Target, the beta subunit of methionine–tRNA ligase from Lactobacillales (possibly a single domain): GLTVVAKGTPIFPRLDMDEEIAYIQAQMGGSSAISQEEEKEWDPADVELKNKKAAIKFEDFDKVEIRVAEVKEVAKVEGSDKLLKFRLDAGDGQDRQILSGIAKYYPNEQELVGKKVQIVANLKPRKMMGLLSQGMILSAEHGDNLTLLTVDPSVPNGSQIG

Starting design, a 74-residue minibinder: SRERRLLRRMLRAAKRIGLPELVEDLEDYVEFFIEEGLLDPEEDARAYINYFKRYFRRHPEEFERFLEALREEQ

Predicted structure:
């Protein structure tokens, strides 16, 4: 659409007889004055994919086990301003523990109890500050913030994602 | 920095007296926070120095050996 910088629309043409006709045409012509620009049709073949990592095959993704897990307990880790310690029901028959560096985004960490989150279940376990961590909780970073990826409460604990 | 140098000395001392699990713990922590893009070398060094202090408070026999080893790690 054409953007018109208005400075008062001229109301009266200079010529008496032809001016009335031009005035009417100007009033009516506005609806057809803008030519149709050729609309660009959305075509997936034209899309530039701006991936930040190298392409993978499905078999690479299939190695990653992602599950629904329910947060049973959350605690701050003594001596760490960054770590929260989660006890999760991920469908193992026993709860698992995962450490996550998200404390500054959840200053009231107790709000997370009862939520269902998405975890990578098959990371090699590791210890940090003497505490075992058995996976990774998935999150989305946006600007200077972070939000855990949740799951509808109706989905059973341990359900496969992906 | 001063904290990072102290931590490195503490790690060498811990390894010398047969406590390699403390070194492995820190290595896993560092790798984790590198992967998350959240490593802050100064803050994290302070956190681990404090963790080592708490560890040795609960293990006083190891603490004496650790202090002796630490003095030798100038």
């Amino acid at each position: 659409g054409l953007t018109v910088v208005a400075k008062g629309t001229p109301i009266f043409p200079r010529l008496d007889m032809d001016e009335e006709i031009a005035y009417i045409q100007a009033q009516m012509g506005g609806s057809s004055a803008i030519s149709q620009e050729e609309e660009k049709e959305w075509d997936p073949a034209d899309v530039e994919l701006k991936n930040k990592k190298a392409a993978i095959k499905f078999e690479d993704f299939d190695k990653v086990e992602i599950r629904v897990a329910e947060v049973k307990e959350v605690a701050k880790v003594e001596g760490s301003d960054k770590l929260l310690k989660f006890r999760l029901d991920a469908g193992d028959g026993q709860d698992r523990q995962i450490l996550s560096g998200i404390a500054k985004y959840y200053p009231n960490e107790q709000e997370l109890v009862g939520k269902k989150v998405q975890i990578v279940a098959n990371l090699k376990p590791r210890k940090m500050m003497g505490l075992l961590s058995q996976g990774m909780i998935l999150s989305a970073e946006h600007g200077d913030n972070l939000t855990l990826l949740t799951v509808d409460p109706s989905v059973p604990n341990g359900s496969q994602i992906g | 920095s001063r904290e990072r140098r102290l931590l490195r000395r503490m790690l060498r001392a811990a390894k010398r007296i047969g406590l390699p699990e403390l070194v492995e713990d820190l290595e896993d922590y560092v790798e984790f926070f590198i992967e998350e893009g959240l490593l802050d070398p100064e803050e994290d060094a302070r956190a681990y120095i404090n963790y080592f202090k708490r560890y040795f408070r609960r293990h006083p026999e190891e603490f004496e050996r650790f202090l002796e080893a630490l003095r030798e790690e100038q």

The target's site combines strand residues, including Leu99, Ser100 and Arg126 to Met128, with loop residues, including Glu78, Lys82, Leu83, Gly101, Met129 and Gly130. The binder meets it with helices 2 and 3 and the loop between them. All structures and effects on binding here are computed, not measured in a laboratory.

Each variant is compared with the baseline, the best design so far. Mutations are always in the binder.

## Positions 31 and 36

What happens if glutamate 31 goes to aspartate and glutamate 36 to serine?

Prediction: The variant scores below the baseline and has no reliable pose. These helix 2 glutamates only graze the target's Arg126 and Glu141, so their contacts explain little. Both replacements favor helices less, which may matter.

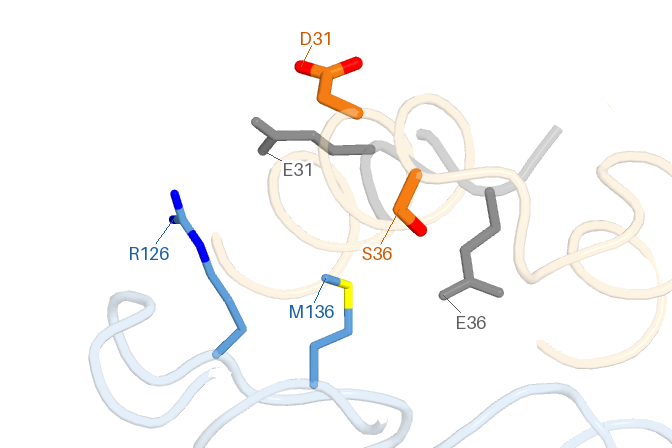
Glutamate 31 to aspartate and glutamate 36 to serine, with old side chains gray, new ones orange and target Arg126 and Met136 blue. In every panel, a dashed line is a polar contact in that particular model; the text counts only contacts that most of the models share.

## Positions 15 and 57

What about lysine 15 to alanine in helix 1, with arginine 57 to lysine in helix 3?

Prediction: The modelled interface improves, and this becomes the baseline. Neither position touches the target steadily, before or after. The pose shifts, however: binder Asp28 gains a backbone hydrogen bond to target Arg126, and binder Phe32 now rests against target Gly101. The effect seems indirect and cannot be assigned to either mutation.

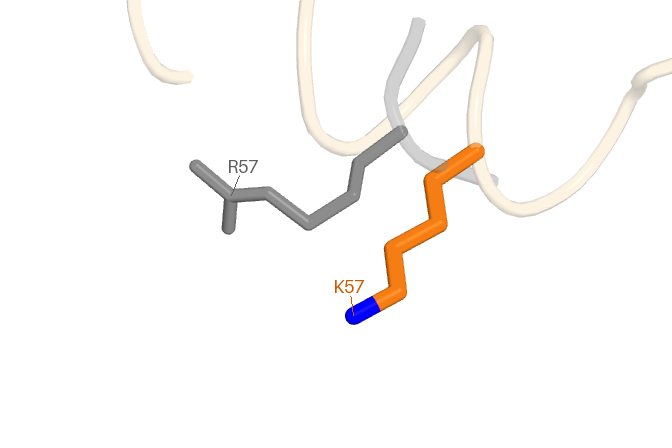
Arginine 57 to lysine, with no target residue close enough to draw.

## Position 33

How does phenylalanine 33 to proline fare?

Prediction: It is strongly disfavored by the calculation. The ring lies against the target's Lys82, Leu83 and Gly101, whereas proline yields no dependable pose. It probably both removes that packing and distorts helix 2.

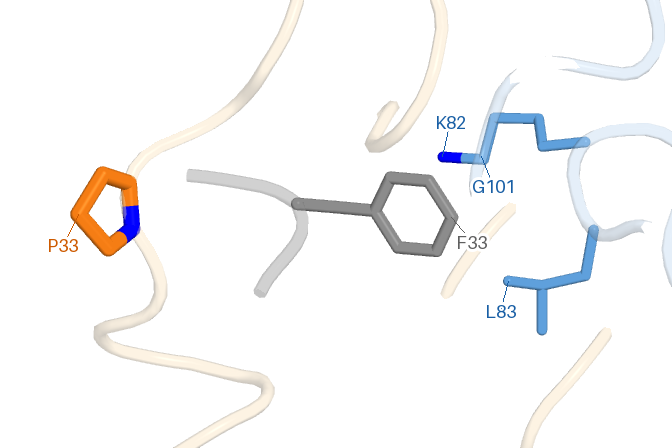
Phenylalanine 33 to proline, overlaid on the baseline pose beside target Lys82, Leu83 and Gly101.

## Position 48

What follows from tyrosine 48 to leucine?

Prediction: The variant scores far below the baseline, with its placement uncertain. From helix 3, the tyrosine packs against target Met129 and hydrogen-bonds to its backbone. Leucine is hydrophobic too, but likely lacks both the reach and the hydroxyl needed.

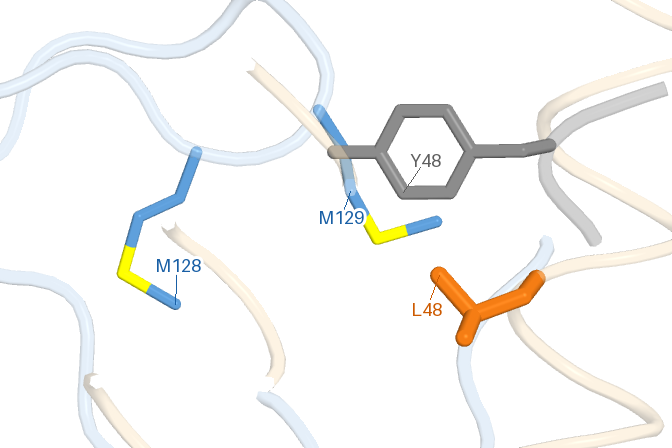
Tyrosine 48 to leucine, near target Met128 and Met129.

## Positions 39 and 44

Suppose leucine 39 goes to tryptophan and aspartate 44 to glutamate?

Prediction: The modelled interface deteriorates sharply, leaving no trustworthy pose. Leu39, in the binder's loop, brushes target Lys82, while Asp44 in helix 3 forms a salt bridge with it. Glutamate keeps the charge but may misplace it, or tryptophan may crowd the loop.

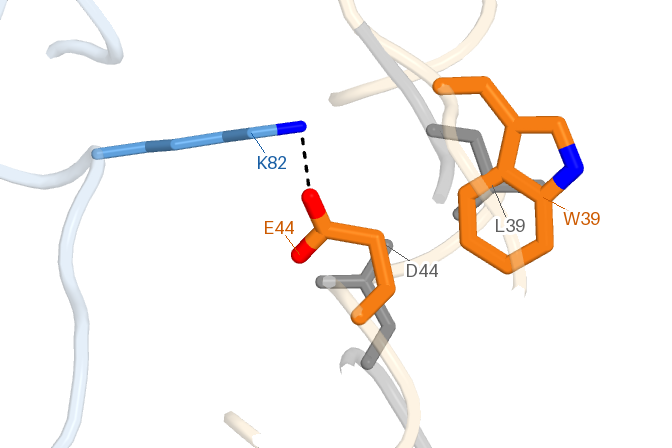
Leucine 39 to tryptophan and aspartate 44 to glutamate, near target Lys82.

## Position 25

What does aspartate 25 to glutamine do?

Prediction: It is expected to hurt binding greatly, and no clear pose emerges. This helix 2 aspartate nestles against target Met128 and Met129 and hydrogen-bonds to the backbone of Met129 and Gly130. A short carboxylate suits backbone NH groups; longer, neutral glutamine plausibly loses that fit.

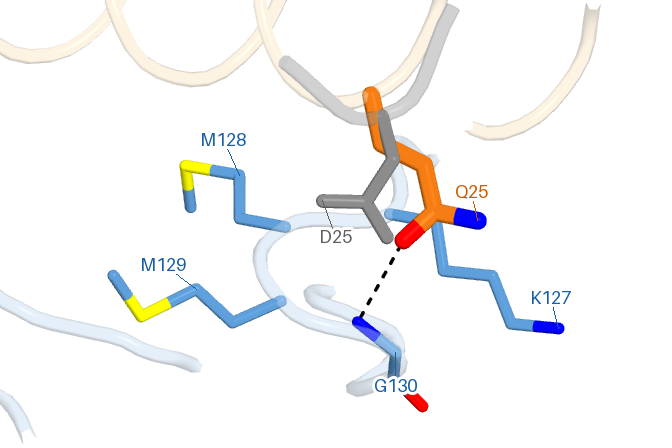
Aspartate 25 to glutamine, beside target Lys127 to Gly130.

## Position 29

And tyrosine 29 to tryptophan?

Prediction: The calculation heavily disfavors it and finds no settled pose. The helix 2 tyrosine sits against the target's hydrophobic Leu83, Met128 and Met129. The larger double ring may not fit that space.

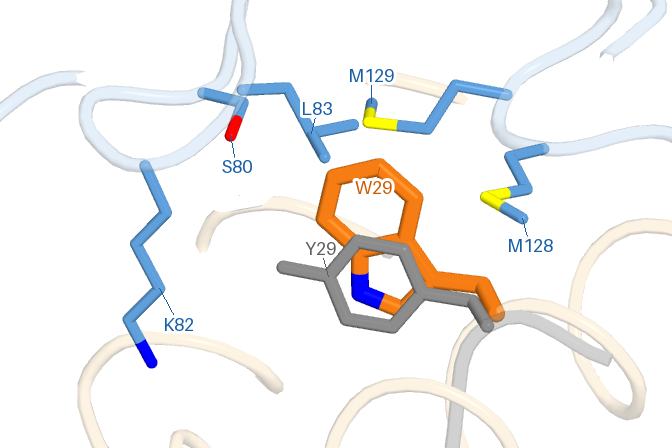
Tyrosine 29 to tryptophan, near target Leu83, Met128 and Met129.

## Position 32

What comes of phenylalanine 32 to tyrosine?

Prediction: The variant scores above the baseline and replaces it. The pose shifts, but this helix 2 ring still packs against the target's Ser100, Gly101, Arg126 and Met128, and a hydrogen bond to the Gly101 backbone appears. The hydroxyl seems to add a polar anchor without sacrificing packing.

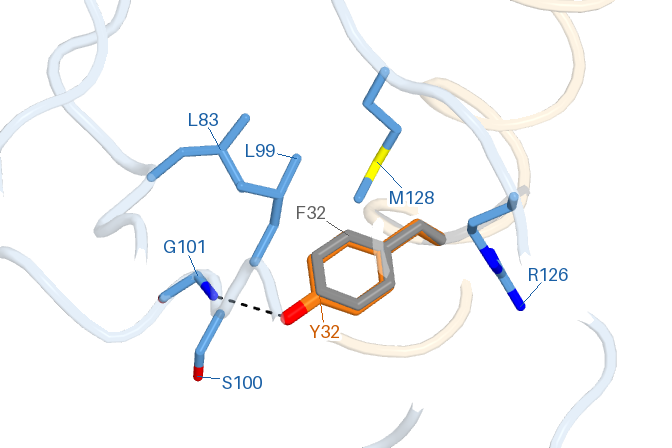
Phenylalanine 32 to tyrosine, among target Ser100, Gly101, Arg126 and Met128.

## Positions 33 and 38

How do phenylalanine 33 to lysine and leucine 38 to lysine fare together?

Prediction: They are expected to hurt badly, and the pose becomes unreliable. The ring that covers target Lys82, Leu83 and Gly101 is gone. Binder Leu38 bonds to Lys82 through its backbone, which lysine could also do, but the added positive charges may repel that target residue.

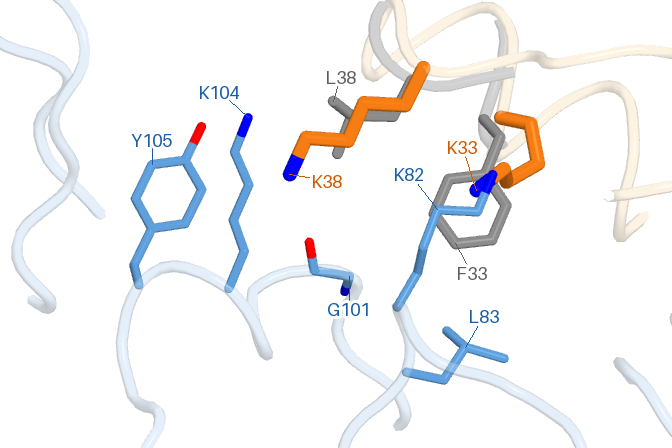
Phenylalanine 33 and leucine 38 to lysine, overlaid on the baseline pose near target Lys82, Leu83 and Lys104.

## Position 32 again

What about tyrosine 32 to isoleucine?

Prediction: The modelled interface deteriorates severely, with no convincing placement. Isoleucine cannot make the side-chain hydrogen bond to target Gly101. Since phenylalanine holds a pose without that bond, losing the flat ring against target Arg126 and Met128 is the likelier cause.

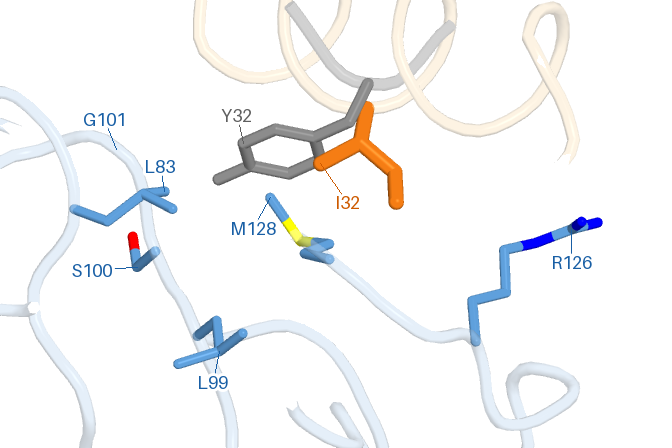
Tyrosine 32 to isoleucine, near target Gly101, Arg126 and Met128.

## Positions 28 and 31

What if aspartate 28 goes to methionine and glutamate 31 to phenylalanine?

Prediction: This variant falls far below the baseline and lacks a credible pose. In helix 2, Asp28 packs against target Arg126 and makes a backbone hydrogen bond to it, while Glu31 lightly touches it. Trading both acids for bulky hydrophobic groups probably suits this charged neighbor poorly.

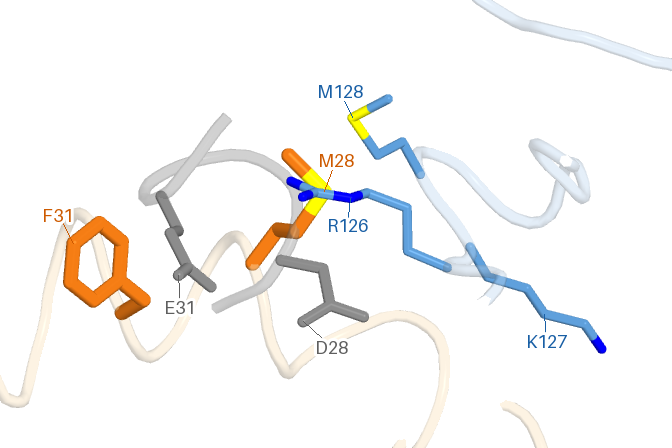
Aspartate 28 to methionine and glutamate 31 to phenylalanine, overlaid on the baseline pose near target Arg126.

## Positions 32 and 33

Where do tyrosine 32 to alanine and phenylalanine 33 to leucine lead?

Prediction: The pair is strongly disfavored, and the model cannot place the binder with confidence. The two rings span the target from Lys82 and Leu83 across Gly101 to Arg126 and Met128. Smaller side chains presumably leave that surface underfilled, though their separate effects are unknown.

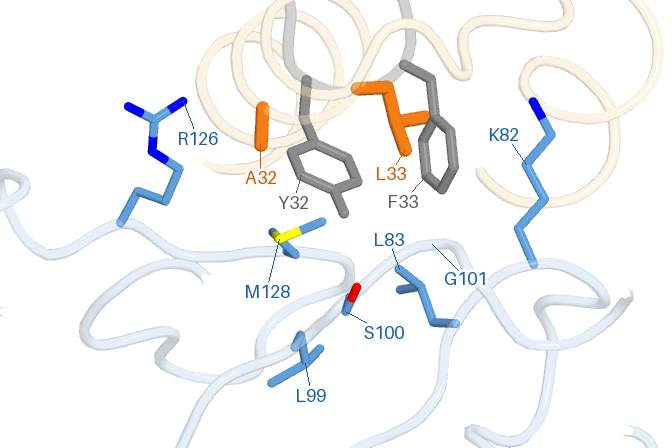
Tyrosine 32 to alanine and phenylalanine 33 to leucine, near target Leu83, Gly101 and Met128.

## Positions 32 and 40

How about tyrosine 32 to leucine with aspartate 40 to glutamine?

Prediction: A large loss in modelled binding follows, without a firm pose. Asp40, in the binder's loop, only skims target Lys82. Removing the tyrosine's ring and its bond to target Gly101 is the stronger suspect, given the isoleucine result, but the lost charge may contribute.

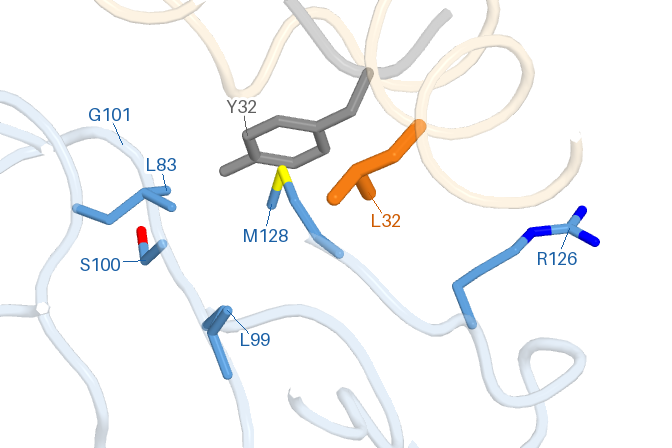
Tyrosine 32 to leucine, near target Gly101, Arg126 and Met128.

## Positions 39 and 47

What results from leucine 39 to phenylalanine and alanine 47 to threonine?

Prediction: The variant scores far below the baseline, its pose unresolved. Binder Leu39 just reaches target Lys82, and Ala47 in helix 3 just reaches target Gly79 and Met129. Such light contacts do not explain the drop, although either larger side chain could cause crowding.

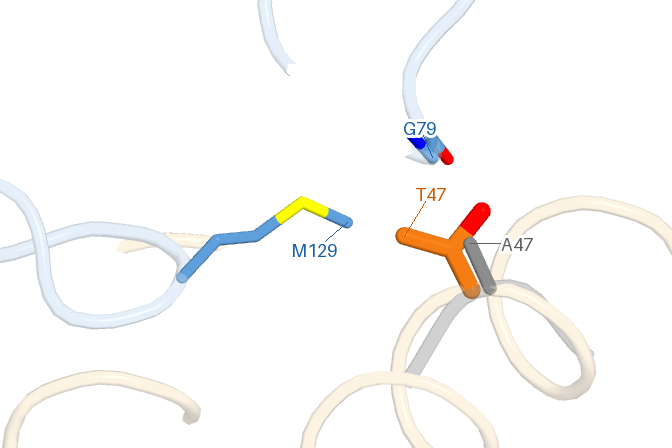
Alanine 47 to threonine, overlaid on the baseline pose near target Gly79 and Met129.

## Positions 14 and 28

Suppose alanine 14 goes to leucine and aspartate 28 to asparagine?

Prediction: The calculation favors this variant, which becomes the baseline. Position 14, in helix 1, has no lasting target contact either way. Binder Asn28 still packs against target Arg126, but the backbone hydrogen bond to that residue gives way to a bond with the backbone of target Lys127. An amide can donate to a backbone carbonyl, unlike a carboxylate, which may explain the gain; Leu14 could also contribute.

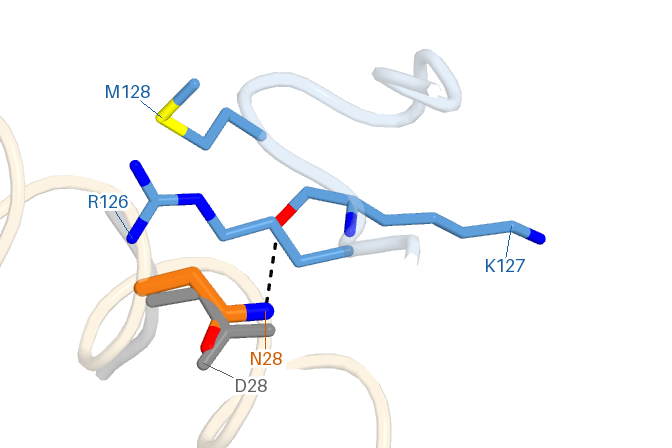
Aspartate 28 to asparagine, beside target Arg126, Lys127 and Met128.

## Positions 48 and 51

What happens with tyrosine 48 to methionine and tyrosine 51 to threonine?

Prediction: The modelled interface deteriorates greatly, and no dependable pose remains. Both helix 3 rings press against target Met129, with Tyr48 bonding to its backbone and Tyr51 also covering target Gly130. The replacements likely cannot cradle this loop as the rings do.

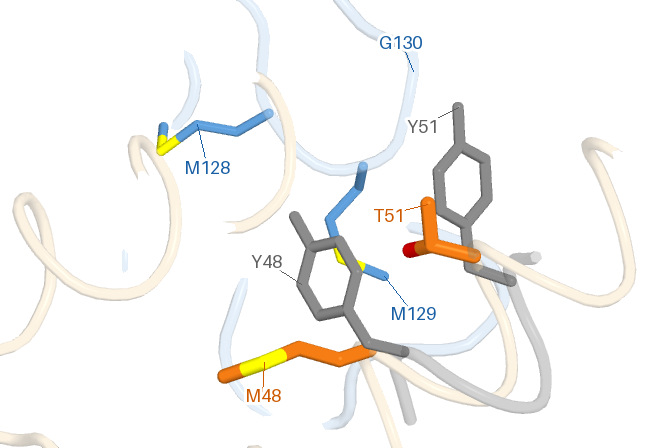
Tyrosine 48 to methionine and tyrosine 51 to threonine, near target Met128, Met129 and Gly130.

## Positions 32 and 51

And tyrosine 32 to arginine with tyrosine 51 to aspartate?

Prediction: These are expected to hurt severely, leaving the pose uncertain. Charged groups replace one ring against target Gly101, Arg126 and Met128 and another against target Met129 and Gly130. Lost packing at either site could be responsible, and arginine may also repel Arg126.

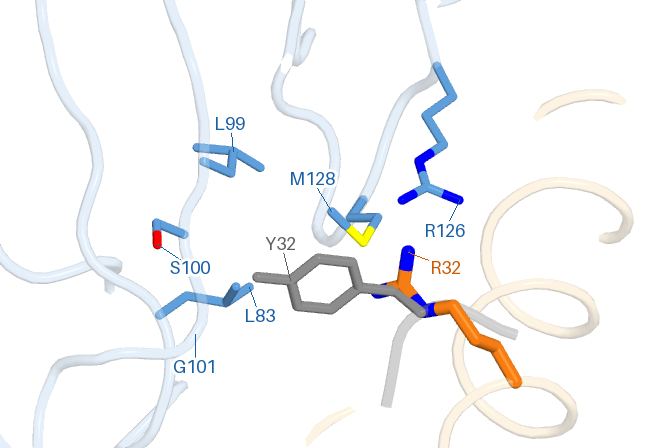
Tyrosine 32 to arginine, overlaid on the baseline pose near target Gly101, Arg126 and Met128.

## What this target wants

The best design carries alanine 14 to leucine, lysine 15 to alanine, aspartate 28 to asparagine, phenylalanine 32 to tyrosine and arginine 57 to lysine. It scores far above the start, with a confidently predicted interface.

Final sequence: SRERRLLRRMLRALARIGLPELVEDLENYVEYFIEEGLLDPEEDARAYINYFKRYFKRHPEEFERFLEALREEQ

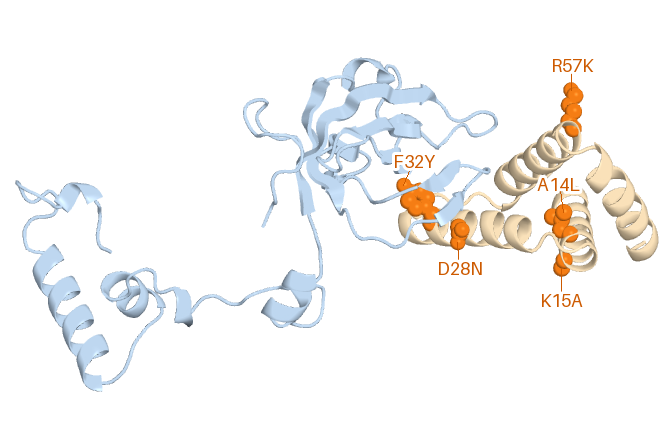
The final complex, with target pale blue, binder pale orange and side chains that differ from the start as orange spheres.

The predictions favor aromatic rings at binder positions 29, 32, 33, 48 and 51, covering the target's Leu83, Gly101, Met128 and Met129. Phenylalanine is retained at 33 and tyrosine at the others, though 51 is never changed alone.

They also favor hydrogen bonds to the target's backbone: from binder Asp25 to Met129 and Gly130, Tyr32 to Gly101, Tyr48 to Met129 and, less certainly, Asn28 to Lys127. At the edge, binder Asp44 and Arg54 form salt bridges with target Lys82 and Glu78, although neither is tested alone.

The calculations argue against swapping the rings for aliphatic or charged side chains, putting proline in helix 2, or enlarging positions 25 and 29. Paired mutations also suggest avoiding positive charge near target Lys82 and Arg126, and extra bulk at binder position 39.